Biochemist: The target is a DUF2089 domain-containing protein from the Terrabacteria group.

Target sequence: MNQRNKMNPVISVCPVCKHDLKVTKLSCDHCDTVIEGSFTLSKFNYLETEKLYFIEVFVKNRGNIKAIEKELNISYPTVKKMLDDVIVGLGYTLDNDQDENLSSKEANESRESKTSILQKISNKEISVLEAVELLKKGK

Starting minibinder: NPEAAEIDDQIPAHLAMMMYIYDLISEAEEAEERGGPEAAQRARERRIYQSVFNVVFDEPMALLERRRQ

Predicted complex (target, then binder):
């Protein structure tokens, strides 16, 4: 009987107590190596499958919204909602609604500040994680 | 909560940043399509955002390409 070919998607939450699961054993089907320990699951394993698929499509199309709309056959407002849902699901809050009520001059200054932070990434002055923290909650 | 979980968030942070930047690209593209006196400025902003997006994008794509090997 070949039972090694029956594989199921990993579960991330204990069905009894609802706490996060950890991984204690990994095996390689190629060389039969077994690694035992105490490992966490990736943050992505705690996302819903639908959100994971959207991330894959987003990266595949290099963030081209029009291409994403076409591949998934959905509207721009739906793409934007799914983007917001994924961002929240990953634990980030990058939206600053206060800027939407600003005058044209104040809105331009807010965009210039955000653009300056983003350019620091390409100049290698800060890391992506540092940029996320600066942009979080209007920083 | 160990600090290791925050340090190990680099790939999700890259994906979130790419999604954030692309929202900015989309907003600038809509403003550019509307035309008017700000269209040229919004087009320049869109190009800047795209350049930063490409820099942020290279790290996750290198990881994905390793998996294809």
């Amino acid at each position: 009987m070949n039972q090694r070919n029956k594989m199921n998607p990993v579960i991330s939450v204990c069905p009894v107590c609802k706490h996060d699961l950890k991984v204690t054993k990994l095996s390689c089907d190629h060389c039969d190596t077994v690694i035992e320990g105490s490992f966490t699951l990736s943050k992505f394993n705690y996302l819903e499958t639908e959100k994971l698929y959207f991330i894959e499509v987003f990266v595949k199309n290099r963030g081209n919204i029009k291409a994403i709309e076409k591949e998934l056959n959905i509207s721009y407002p739906t793409v934007k909602k799914m983007l917001d849902d994924v961002i929240v699901g990953l634990g980030y809050t990058l939206d600053n609604d206060q800027d939407e009520n600003l005058s044209s001059k104040e809105a331009n200054e807010s965009r210039e500040s955000k653009t300056s932070i983003l350019q620091k990434i390409s100049n290698k002055e800060i890391s992506v994680l540092e940029a996320v923290e600066l942009l979080k909650k209007g920083k | 909560n160990p600090e290791a979980a925050e340090i190990d968030d680099q790939i999700p942070a890259h994906l979130a940043m790419m999604m954030y930047i692309y929202d900015l690209i989309s907003e600038a593209e809509e403003a550019e399509e509307r035309g008017g006196p700000e269209a040229a400025q919004r087009a320049r902003e869109r190009r800047i955002y795209q350049s930063v997006f490409n820099v942020v994008f290279d790290e996750p794509m290198a990881l994905l390409e390793r998996r294809r090997q």

Structural biologist: The structures and binding effects here, however plausible, are predictions rather than measurements.

Biochemist: What do A13W and A16V do in the binder's first helix?

Structural biologist: Predicted affinity stays about level, so the starting design remains the template, the best so far. Both side chains grow, but neither design docks convincingly enough to show contacts.

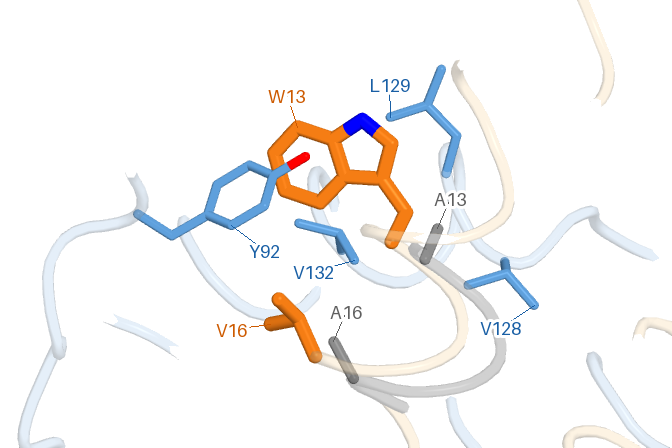
A13W and A16V, with old side chains gray, new ones orange, and target Y92, V128, L129 and V132 blue. Dashes in these pictures mark polar contacts in a single prediction; the text counts only contacts that most of the models share.

Biochemist: And R42W with E45F, in the second helix?

Structural biologist: Predicted affinity falls. Aromatic rings replace two charged side chains, but without a reliable pose, contacts cannot explain the loss.

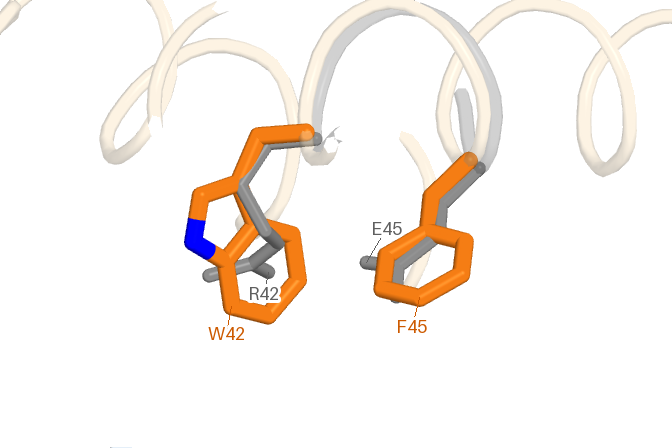
R42W and E45F, with the old binder laid onto the new pose.

Biochemist: What about E30F and Y49S?

Structural biologist: They lower predicted affinity. The first helix gains a ring and the second loses one, while the binder's placement remains uncertain.

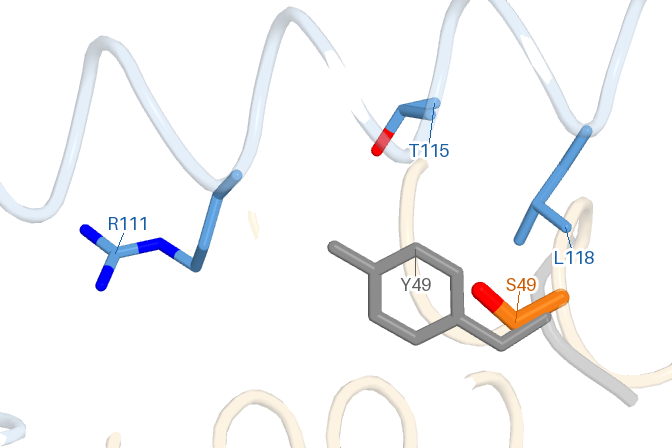
Y49S with target R111, T115 and L118.

Biochemist: How do D9A and E45M fare?

Structural biologist: Predicted affinity hardly moves. Removing a negative charge from each helix fails to settle the binder on the target.

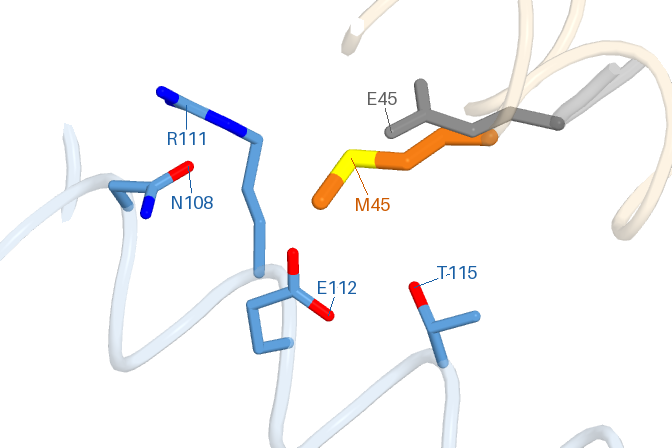
E45M with target N108, R111, E112 and T115.

Biochemist: What follows from M17V and V56Y?

Structural biologist: A decrease in predicted affinity. Valine suits helices less than methionine does, which might contribute, but there is no dependable interface to inspect.

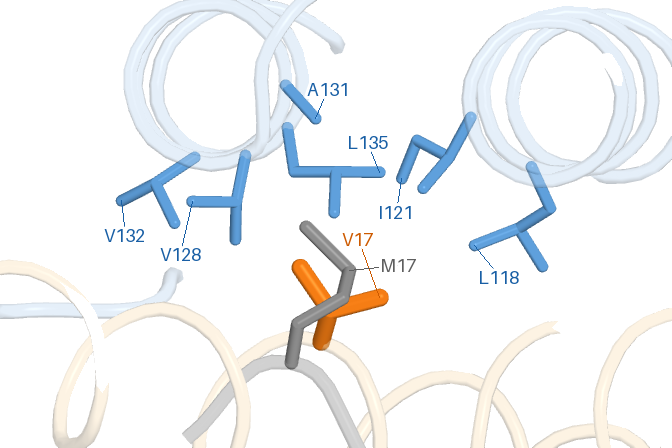
M17V with target L118, I121, V128 and L135.

Biochemist: And A13I with Y22E?

Structural biologist: Predicted affinity falls, leaving the start as the template. The first helix gains a branched side chain and trades a ring for a charge, still without a clear docking position.

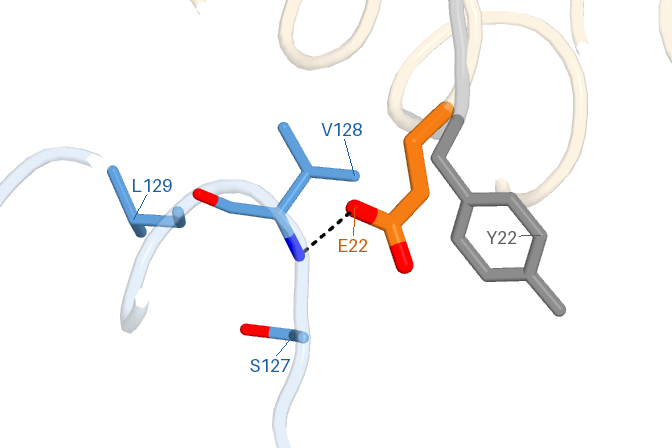
Y22E with target S127, V128 and L129, the old binder laid onto the new pose.

Biochemist: What about D9R and V52A?

Structural biologist: Predicted affinity rises sharply, and this becomes the template. A credible pose appears, with binder A52 in the second helix against target L118 and I121, while binder R9 only grazes target Y92. The smaller alanine may let the helices fit together, though this step cannot separate that from the charge reversal.

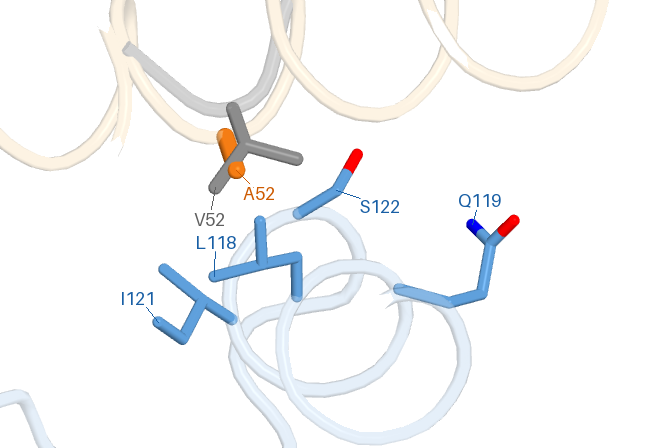
V52A with target L118, Q119, I121 and S122.

Biochemist: How do P12A and Y49Q fare?

Structural biologist: Predicted affinity falls steeply. In the template, binder P12 rests on target K43 and F44, while binder Y49 hydrogen-bonds to target T115 and lies against T115 and L118. With both replaced, the pose becomes uncertain, suggesting that one or both rings help seat the binder.

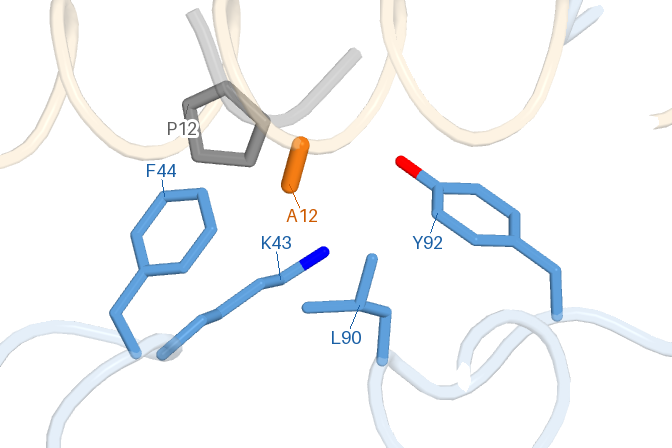
P12A with target K43, F44, L90 and Y92.

Biochemist: What happens with L15I and Y22F?

Structural biologist: There is a large decrease in predicted affinity. Binder residue 15 still meets target F44 and I55. Binder F22 adds contact with target F58 and L83 but lacks the hydroxyl that bonded to the target's G63 backbone. Hydrogen bonds from binder A13 and Y20 to target Y92 and D95 also disappear. The missing hydroxyl or isoleucine's different branching could be shifting the first helix.

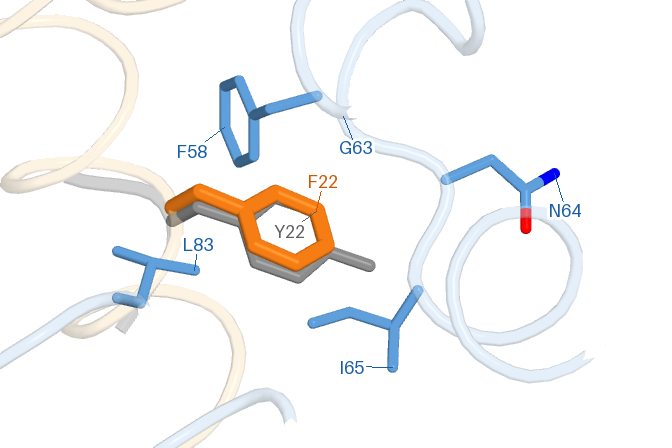
Y22F with target F58, G63, I65 and L83.

Biochemist: And R9Y with P60F?

Structural biologist: Predicted affinity increases greatly, and both edits enter the template. Binder Y9 lies on target L129, whereas arginine only brushed target Y92. Binder F60 reaches target V59, where proline had no lasting contact, and binder L15 gains target F58 and L90. Both rings plausibly bury hydrophobic surface, and losing proline may also steady the second helix.

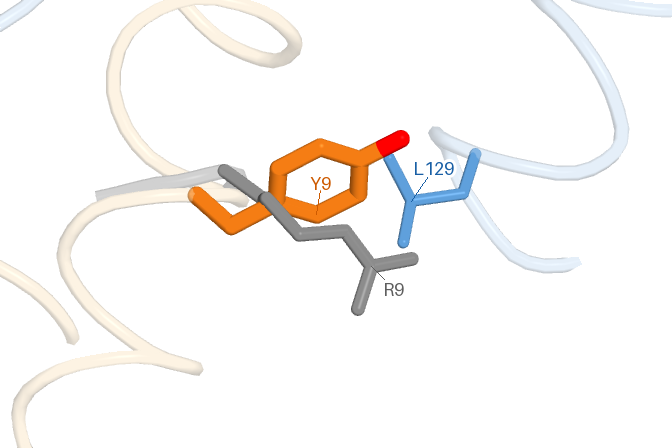
R9Y with target L129.

Biochemist: What do A16Y and F57Y do?

Structural biologist: They leave predicted affinity about the same, so the template stands. Binder Y16 adds target V132 to its neighbours I87 and Y92. Binder Y57 keeps target R62 and hydrogen-bonds to the target's V59 backbone. However, binder M19 loses target F54 and I55, so gains and losses may cancel.

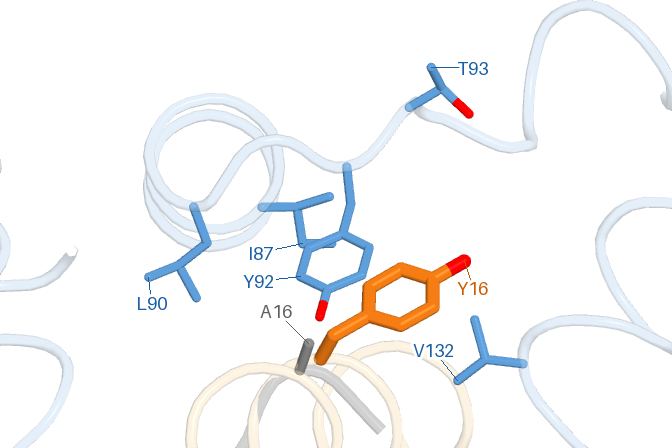
A16Y with target I87, Y92 and V132.

Biochemist: What about Y22S and D23L?

Structural biologist: Predicted affinity rises, making this the template. Binder D23 sits near target D84, another negative charge; leucine removes that likely repulsion, keeps contact with target L83 and adds K80. Binder Y22, in the outgoing template, only leans on target G63, N64 and I65, whereas serine touches target F58 and hydrogen-bonds to the G63 backbone. Either edit could account for the gain.

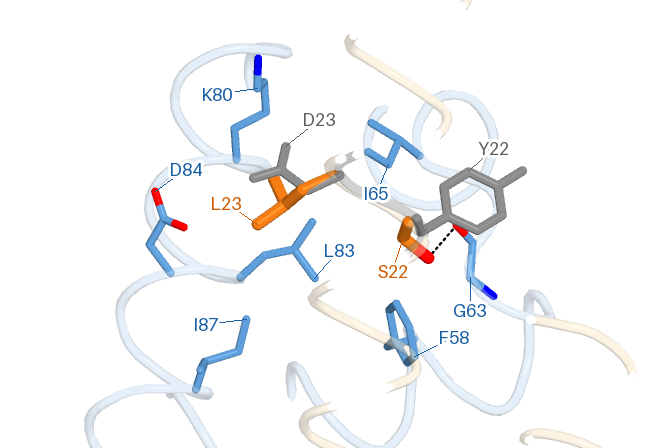
D23L and Y22S with target F58, G63, K80, L83 and D84.

Biochemist: How do A13L and E38D fare?

Structural biologist: Predicted affinity holds steady, and neither is kept. Binder L13 retains target Y92 and reaches V128, L129 and V132, but binder Y9 and M17 lose target L129 and I121 respectively, perhaps offsetting that. Binder E38 only skims target N108 and R111, so the shorter aspartate has little to lose.

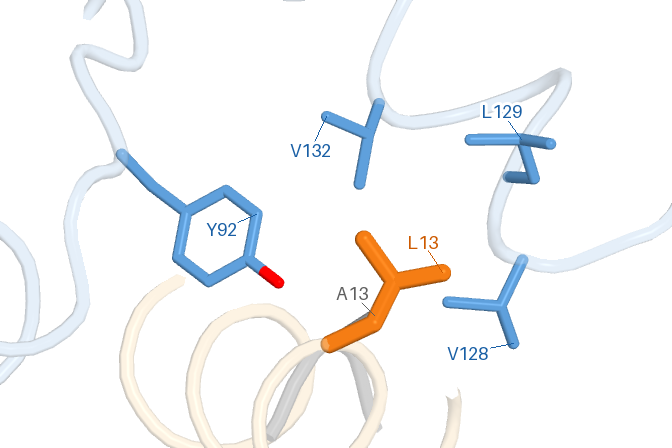
A13L with target Y92, V128, L129 and V132.

Biochemist: And L15Y with F57G?

Structural biologist: Predicted affinity decreases. Binder Y15 keeps target F44 and I55 and gains V59, but loses F58 and L90. Glycine gives up binder F57's contacts with target V59 and R62 and may loosen the helix. The salt bridge from binder E30 to target K80 also goes. Both edits are plausible causes.

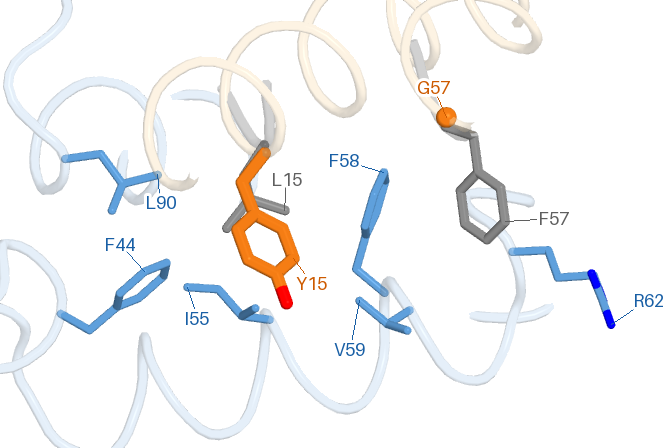
L15Y and F57G with target F44, I55, F58, V59, R62 and L90.

Biochemist: What follows from Y9R and E30G?

Structural biologist: Little change in predicted affinity, and the template stays. Binder R9 barely reaches target L129, though binder Q10 now covers it. Glycine removes binder E30's hydrogen bond to target Y76 and salt bridge to K80. Such polar contacts compete with water, which may explain why they seem dispensable.

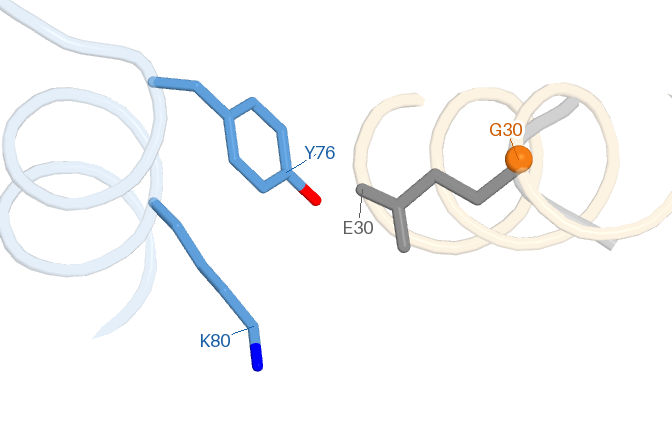
E30G with target Y76 and K80.

Biochemist: What do H14M and A16V do?

Structural biologist: Predicted affinity is essentially unchanged, so neither carries forward. Binder M14 meets target V128 just as histidine does. Binder V16 adds target I87 and L90, but binder L15 loses L90 and binder A13 loses its backbone hydrogen bond to target Y92. The extra bulk seems merely to redistribute contacts.

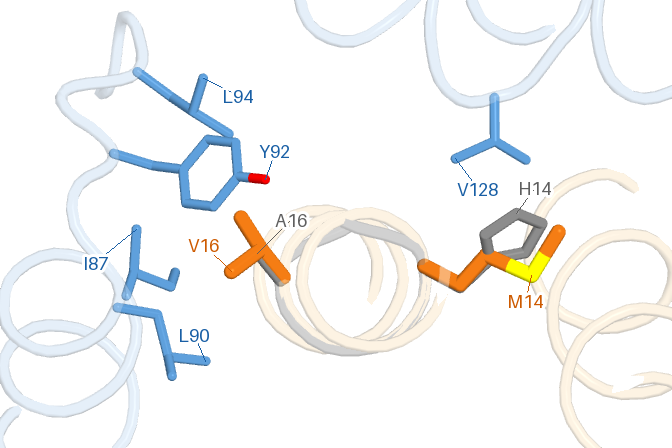
A16V and H14M with target I87, L90, Y92 and V128.

Biochemist: And E27D with V56A?

Structural biologist: Predicted affinity remains similar, and the template holds. Binder E27 lies near the like-charged target D97, whereas aspartate forms a salt bridge with target K80. Shrinking binder V56 nearly removes its contact with target V128, although binder V55 gains target I121. Better charge pairing may balance poorer packing.

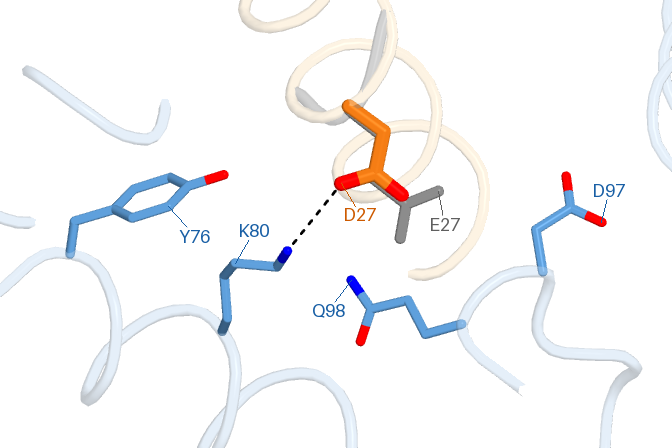
E27D with target Y76, K80, D97 and Q98.

Biochemist: Which design comes out best overall?

Structural biologist: The template carrying D9Y, Y22S, D23L, V52A and P60F, whose predicted affinity is far above the start's.

Its sequence: NPEAAEIDYQIPAHLAMMMYISLLISEAEEAEERGGPEAAQRARERRIYQSAFNVVFDEFMALLERRRQ

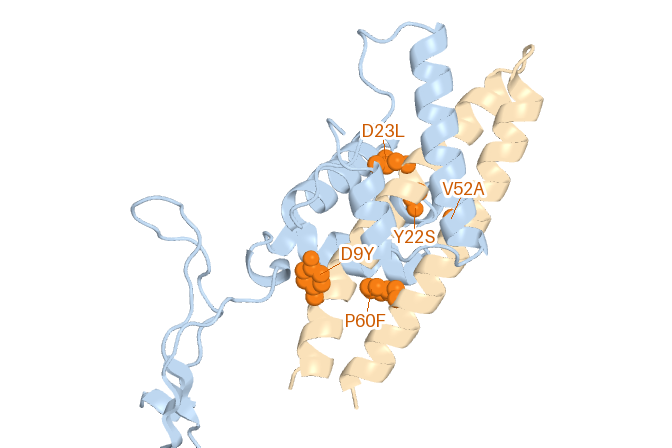
The whole complex, with the target pale blue, the binder pale orange and side chains that differ from the start as orange spheres.

Biochemist: What does this target want from a binder?

Structural biologist: The predictions favor a largely hydrophobic surface across both helices. On the first, binder P12 and L15 cover the region around target F44, and binder L23 offers an uncharged side chain beside target L83. Binder M17 and M19 sit among hydrophobic target residues, including V128 and F58 respectively. A hydroxyl at binder position 22 can bond to the target's G63 backbone.

On the second helix, they favor a small residue at 52 against target L118 and I121, tyrosine at 49 by target T115, and aromatic rings at 57 and 60 over target V59. Binder Y9 and E30 appear more negotiable, and extra bulk at 13 or 16 brings no evident gain.

They argue against an acid near target D84, replacing binder L15 with isoleucine or tyrosine, and stripping the rings from binder positions 12, 49 and 57. Because the edits come in pairs, each single-position preference remains an inference.